# Editing a nanobody against an ATP synthase delta/epsilon domain protein

The target is the ATP synthase F1 complex delta/epsilon subunit N-terminal domain-containing protein from Candidatus Levybacteria.

Target sequence: MKPKLNSRTISVVIKNKDGVVFEGDAKALTSINEKGIFDVLPLHENFVSVVRDFIRIHKANGTSQDIKIGEGVIKVIQNKVNVYVGFRA

Starting nanobody, numbered sequentially: QVKLEESGGGLVQAGGSLRLSCAASERLSDRAAVAWFRQAPGAEREFVAVIRWSIGLTYYADSVKGRFTISRDNAKVTVYLQMNNLKREDTAVYFCAVLVRSGSLTLAENYDYWGQGTQVTVSS

Backbone model:
Amino acid sequence: MKPKLNSRTISVVIKNKDGVVFEGDAKALTSINEKGIFDVLPLHENFVSVVRDFIRIHKANGTSQDIKIGEGVIKVIQNKVNVYVGFRA
Amino acid sequence: QVKLEESGGGLVQAGGSLRLSCAASERLSDRAAVAWFRQAPGAEREFVAVIRWSIGLTYYADSVKGRFTISRDNAKVTVYLQMNNLKREDTAVYFCAVLVRSGSLTLAENYDYWGQGTQVTVSS
Repeated sequence: MKPKLNSRTISVVIKNKDGVVFEGDAKALTSINEKGIFDVLPLHENFVSVVRDFIRIHKANGTSQDIKIGEGVIKVIQNKVNVYVGFRA
Repeated sequence: QVKLEESGGGLVQAGGSLRLSCAASERLSDRAAVAWFRQAPGAEREFVAVIRWSIGLTYYADSVKGRFTISRDNAKVTVYLQMNNLKREDTAVYFCAVLVRSGSLTLAENYDYWGQGTQVTVSS
């Protein structure tokens, strides 16, 4: 039996200058860039973008976690999502 | 093939309210986003509001924020746009659209399926 690529979750790591802010699996990630609101679902095309204001993580258990940010960069390669951010008060 | 049917448009006095409905012909995937766009005469289609179906995440254009609310009814496979405190500049044909993939939520050219539109006219 040939296993299928995971179509249900993305693997998210969010870091700032001090280390890892978030690491885990998610159904989706949402943020905002110069084109407006965008999201990343599983099997997203490779993608690099600025992000600002917030990162919203939609967890597999149906809950969400909002992380306030200033600006950052997101890099998506298949189901791996890496974000480097700055925090603001 | 998803078919979308808008309803609820009409003539309303400034300051009034309307609720638009967008019914989908079949169950939407958990990846789907449903958005409202509007087009005034002689203008390009303008993003209004969007909801990502499965996760319920919503976003609004600045011009309608605080006045419009997008919501969904999973059982009826229907998305609603509650429009409060309507202004003359809200006059337009309102279109429902579905995006079946991730990415930018506010660009009309990214949307795969479109309804026929429903007219909203706000009089003074």

All structures and binding effects here are computed predictions, not measurements.

## Y59D

The starting nanobody is the first template. Its Y59, in CDR2, lies against target T30 and I37 and hydrogen-bonds to R56. Can aspartate substitute?

Result: Predicted affinity falls, and the mutant cannot be placed reliably. Aspartate probably lacks the ring's reach and nonpolar surface.

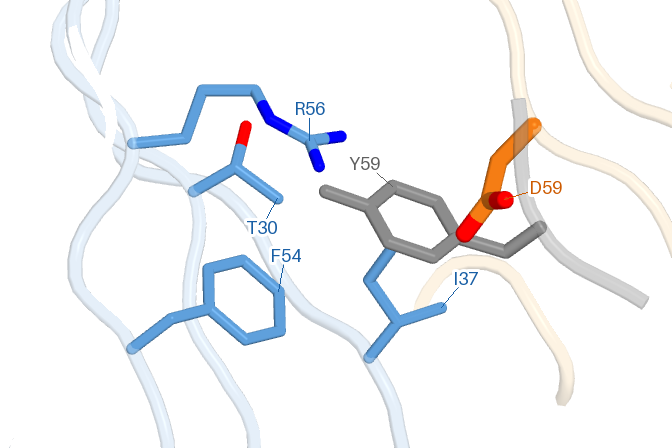
Y59D near target T30, I37 and R56, with the old side chain gray, the new one orange and target residues blue. In every panel, a dashed line is a polar contact in that particular model; the text follows the consensus of the predictions, so the two can differ.

## Y59R

How does arginine fare in place of the same tyrosine?

Result: It scores far below the template, with no dependable pose. Length alone seems insufficient, and target R56 may repel the charge.

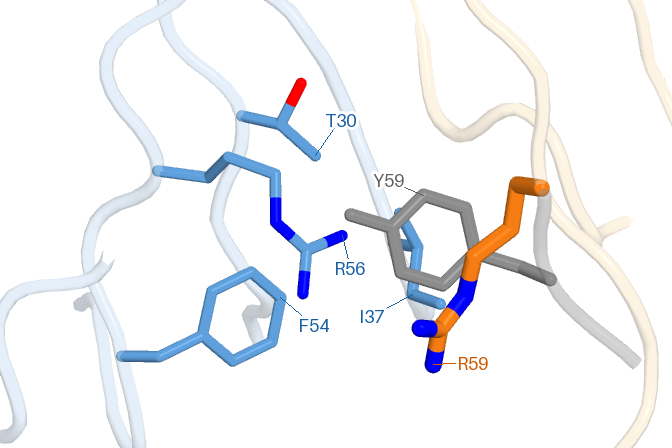
Y59R with target T30, I37 and R56.

## L57E

Binder L57, also in CDR2, rests on target R56 and H58. What does glutamate do here?

Result: The edit is predicted to be damaging, and the binding mode becomes uncertain. Any attraction to R56 apparently fails to replace leucine's fit.

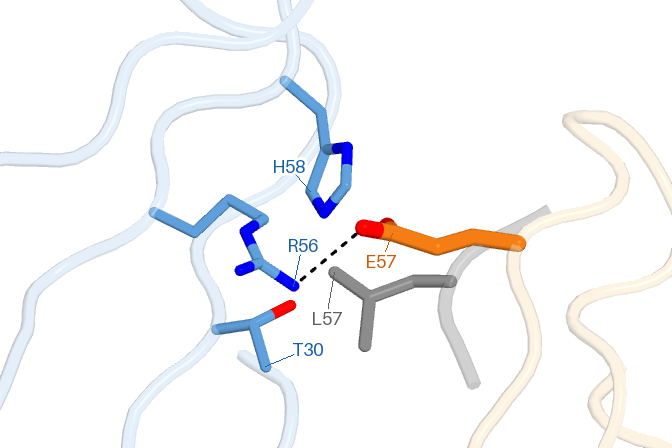
L57E with target R56 and H58.

## R52L/L57F

In CDR2, R52 forms a salt bridge with target D39 and touches L41, while L57 meets R56 and H58. What if both become different, hydrophobic residues?

Result: The mutant scores below the template and has no trustworthy pose. Losing the salt bridge is a plausible cause, but neither edit is isolated.

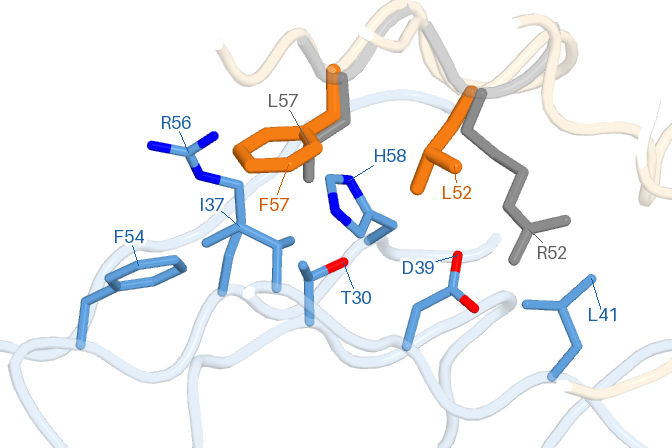
R52L/L57F laid onto the template's pose, with target D39, L41, R56 and H58.

## L105S

In CDR3, L105 pairs its backbone with target I37 and packs against I37 and D39. Is serine enough?

Result: Predicted affinity falls, leaving no convincing pose. Leucine's packing may help hold the backbone pairing in place.

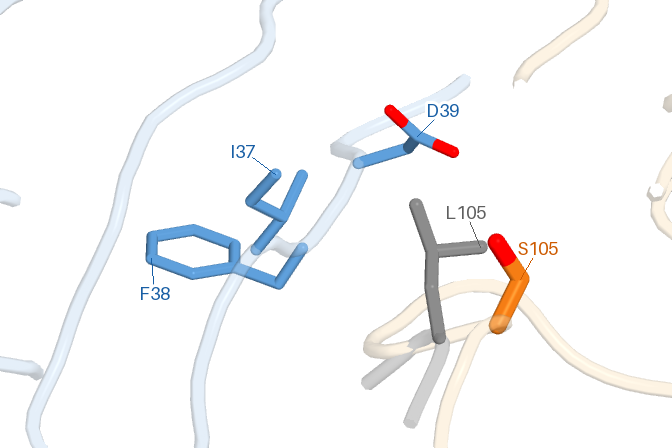
L105S with target I37, F38 and D39.

## S104Q

Neighboring S104 only grazes target K35, I37 and F38. What happens with glutamine?

Result: Predicted affinity rises, and this mutant becomes the template. Q104 hydrogen-bonds to target N33 and the G36 backbone and packs against K35 and F38. That extra reach likely outweighs a contact lost between binder R31 and target L41.

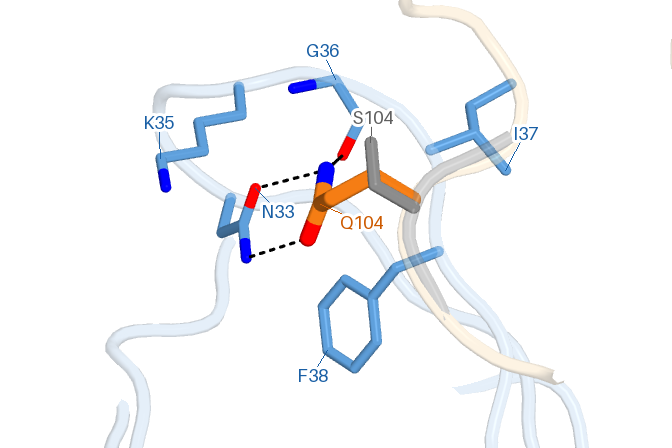
S104Q with target N33, K35, G36 and F38.

## Q104W

Q104 now engages target N33, K35, G36 and F38. How does tryptophan compare?

Result: It scores below the template. W104 keeps the N33 bond and reaches target F47, but loses the G36 backbone bond. Polar fit may matter more than added surface.

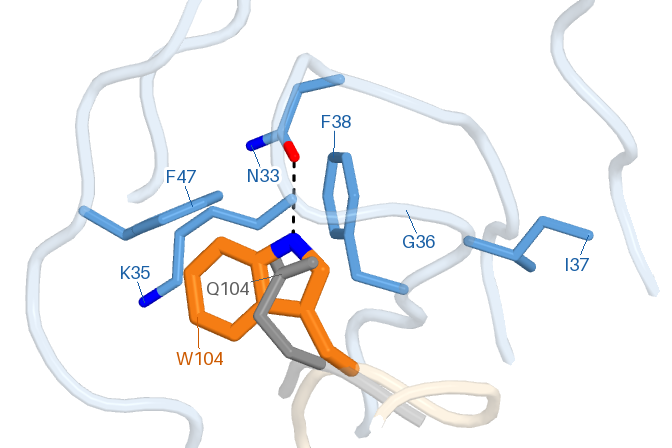
Q104W with target N33, G36, F38 and F47.

## L105R

Binder L105 pairs with the backbone of target I37 and lies against acidic D39. Does arginine suit this spot?

Result: Predicted affinity falls sharply, and no reliable pose emerges. Despite the nearby acid, the site seems to prefer a compact hydrophobic group.

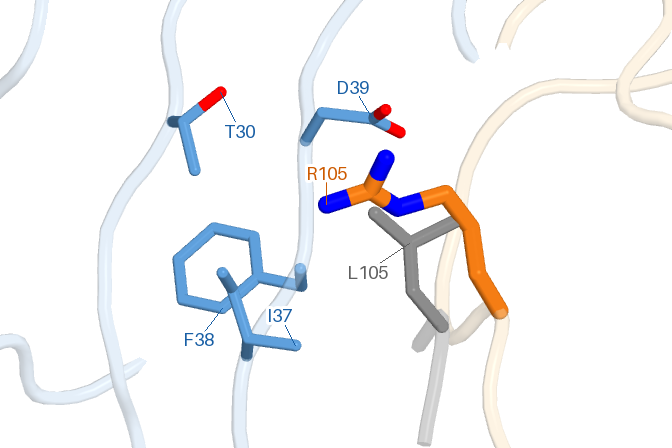
L105R with target I37 and D39.

## R52H

Binder R52 still contacts target D39 and L41. Can histidine take over?

Result: The edit is predicted to be highly damaging, with the pose unresolved. Shorter and mostly neutral, histidine probably cannot sustain the salt bridge.

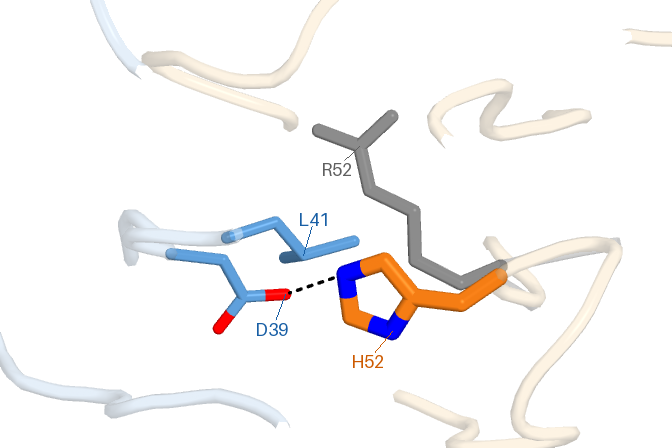
R52H with target D39 and L41.

## L105Y

What if L105, beside target I37 and D39, becomes tyrosine?

Result: The mutant scores below the template. Y105 packs against target I37, F38 and D39, but the backbone bond to I37 disappears, perhaps because the ring crowds the site.

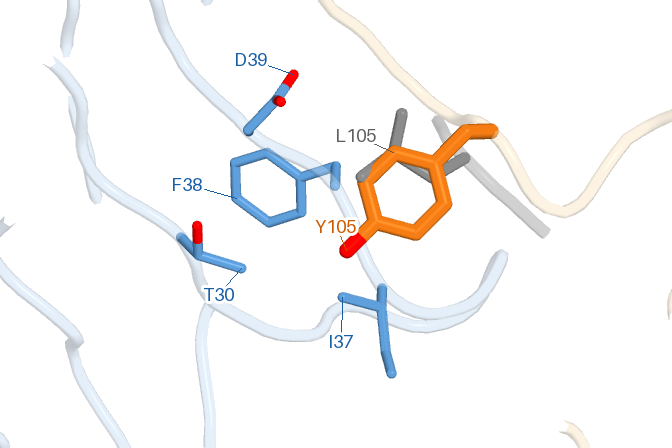
L105Y with target I37, F38 and D39.

## L57S/Y59L

In this template, L57 rests on target H58, while Y59 hydrogen-bonds to T30 and H58 and packs against T30 and I37. What follows from shrinking both?

Result: Predicted affinity falls and the nanobody shifts. S57 hardly reaches H58, and L59 retains only I37. Either loss could be responsible.

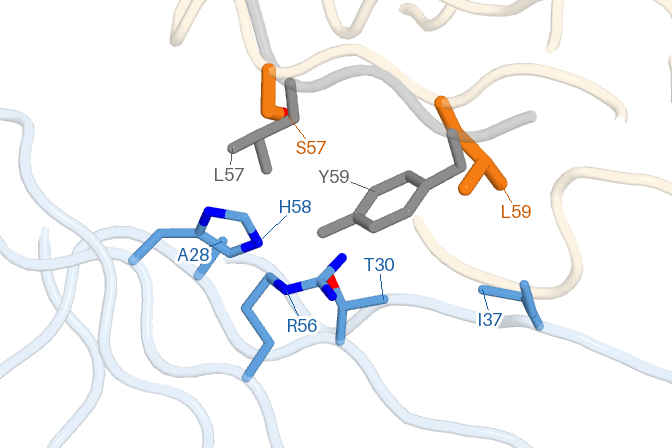
L57S/Y59L with target T30, I37 and H58.

## I55R

Binder I55, in CDR2, just brushes target A28 and L41. What does arginine change?

Result: The edit is predicted to be damaging. R55 merely skims target K27, a like charge that may disfavor it. New contacts from binder R31 and T106 do not compensate.

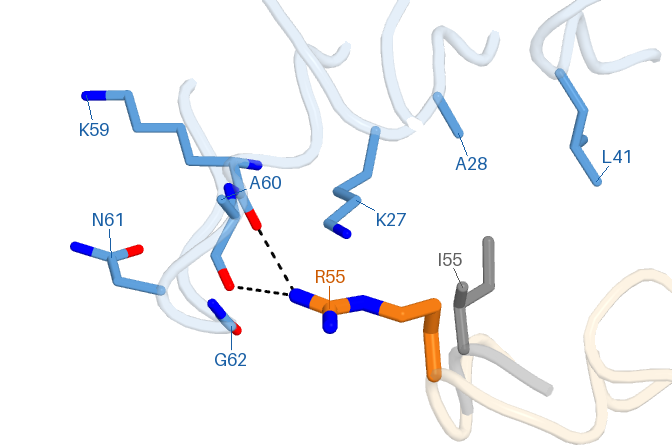
I55R with target K27, A28 and L41.

## T58R/N110R

Neither T58 in CDR2 nor N110 in CDR3 consistently touches the target. What do two arginines do?

Result: Predicted affinity rises sharply, making this the template. R110 forms a salt bridge with target E45, while R58 makes no lasting contact. Binder R31, S54 and I55 gain contacts with target S7, K27 and A28, respectively, though L57 leaves H58 and Y59 leaves T30. The bridge may help, but neither edit is tested alone.

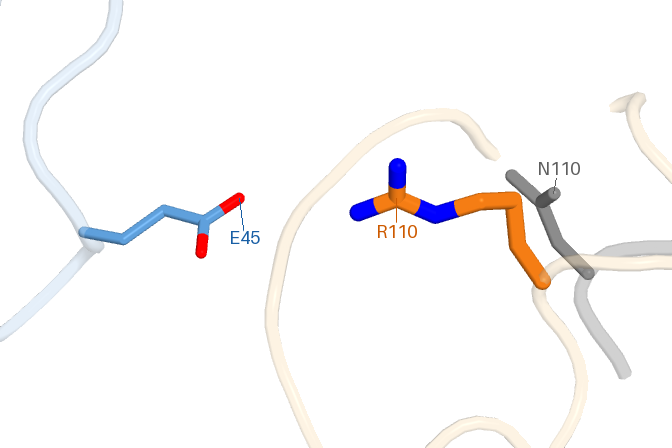
N110R with target E45.

## L57Y/L105Y

Binder L57 now only grazes target T30 and D39. L105 pairs with the I37 backbone and packs against I37, F38 and D39. How do two tyrosines fare?

Result: They score far below the template. Y57 contacts target T30, R56 and H58, and Y105 keeps the backbone pairing and hydrogen-bonds to D39. However, binder R31 and I55 lose their bonds to target S7 and H58, so the rings may disturb the wider fit.

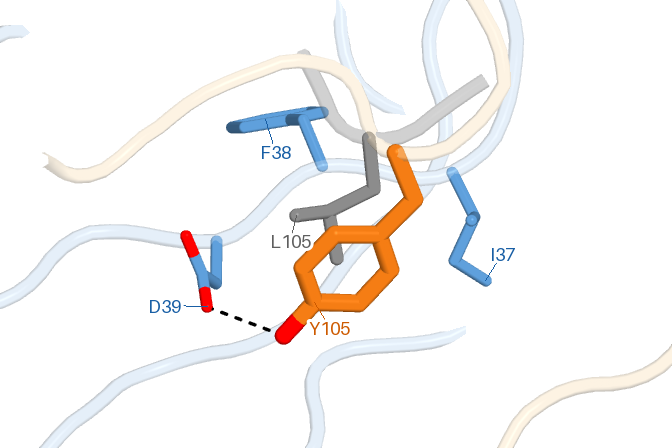
L105Y with target I37, F38 and D39.

## S102G/G103Q

In CDR3, S102 lies along target D39, V40 and L41, bonding to the L41 backbone, and G103 bonds to D39 through its own backbone. What happens when one shrinks and the other grows?

Result: Predicted affinity falls and the pose moves. Q103 reaches target F38, H44 and F47, but G102 scarcely touches D39, and contacts with S7, K27 and A28 vanish. Either edit might unsettle the loop.

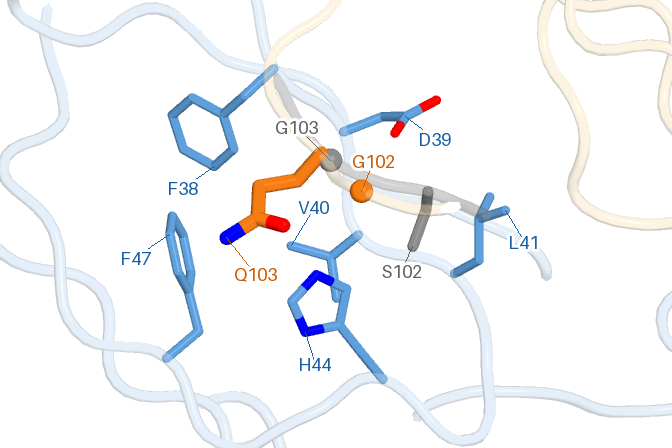
S102G/G103Q with target F38, D39, L41, H44 and F47.

## R52G

R52 continues to bridge to target D39 and touch L41. What does removing its side chain do?

Result: Predicted affinity falls steeply. G52 makes no stable contact, and bonds to target S7, K27 and H58 also go, suggesting that arginine anchors the surrounding interface.

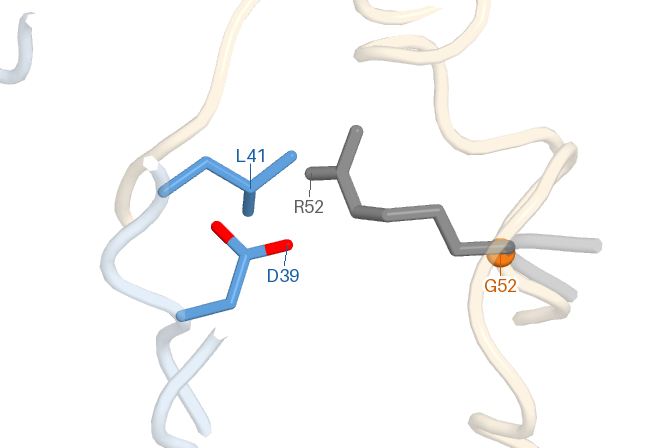
R52G with target D39 and L41.

## R52Q

Can glutamine stand in for R52 against target D39 and L41?

Result: It scores below the template, in a shifted pose. Q52 keeps the L41 contact but loses D39. Every replacement tried here points to a need for both length and positive charge.

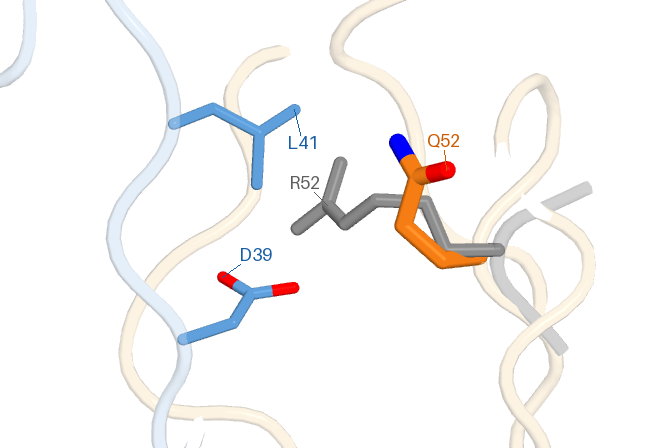
R52Q with target D39 and L41.

## L57W/G103K

Binder L57 lightly touches target T30 and D39, and G103 bonds to D39 through its backbone. What do larger side chains at both positions bring?

Result: The pair is predicted to be very damaging. W57 meets target T30 and H58, and K103 reaches F38, H44 and F47. Yet bonds to S7, K27 and H58 are lost, and binder R110 nears the like-charged target K35. Bulk at either site may misalign the nanobody.

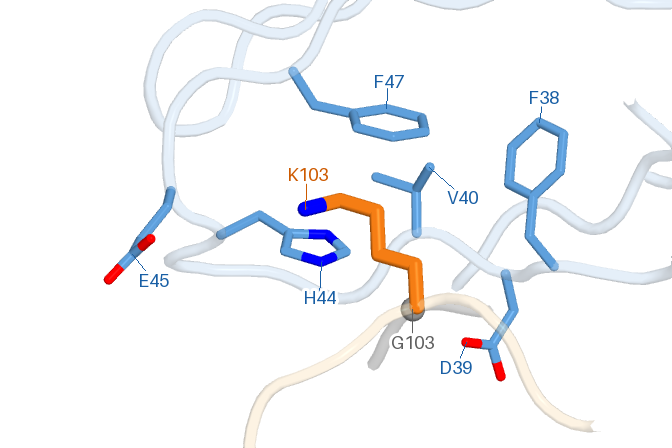
G103K with target F38, D39, H44 and F47.

## T106A

In CDR3, T106 hydrogen-bonds to the backbone of target K35. What happens with alanine?

Result: The edit is predicted to be advantageous and is kept. A106 only brushes target K35, G36 and I37, while binder F47 (framework), L57 and Y59 gain contacts with target I37, H58 and F54, respectively. The smaller residue may let the nanobody settle closer.

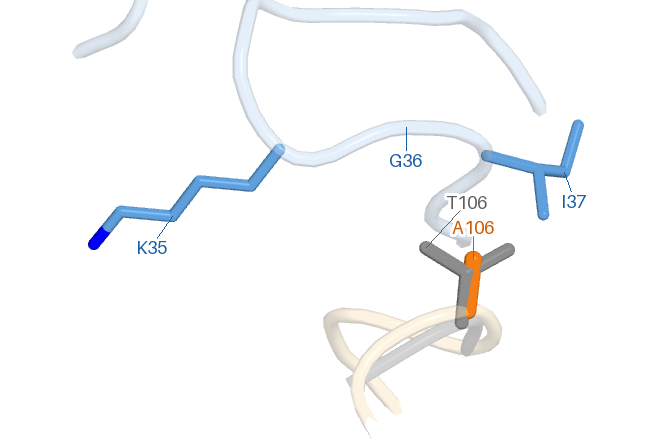
T106A with target K35, G36 and I37.

## The final design

The best design carries T58R/S104Q/T106A/N110R and scores far above the starting nanobody, with a confidently predicted interface.

Final sequence: QVKLEESGGGLVQAGGSLRLSCAASERLSDRAAVAWFRQAPGAEREFVAVIRWSIGLRYYADSVKGRFTISRDNAKVTVYLQMNNLKREDTAVYFCAVLVRSGQLALAERYDYWGQGTQVTVSS

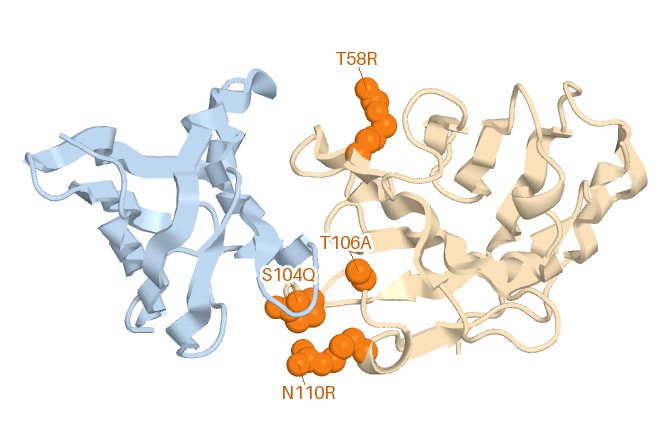
The final complex, with the target pale blue, the binder pale orange and side chains that differ from the start as orange spheres.

## What this target wants

The predictions favor a CDR3 whose backbone pairs with target I37 and D39, through L105 and G103. They prefer leucine at 105 to serine, arginine or tyrosine, glutamine at 104 to reach target N33, and a small alanine at 106. S102 and G103 are best kept, though they are changed only in double mutants.

In CDR2, they favor arginine at 52 for target D39, moderate hydrophobic side chains at 55 and 57 near H58, and tyrosine at 59 against I37. R58 and R110 are favored as a pair, for uncertain reasons: in the final model, R110 has lost its bridge to target E45 and sits near K35.

The predictions argue against losing the R52 salt bridge, placing charge at 55, 57, 59 or 105, and adding bulk that gains local contacts at the expense of existing hydrogen bonds.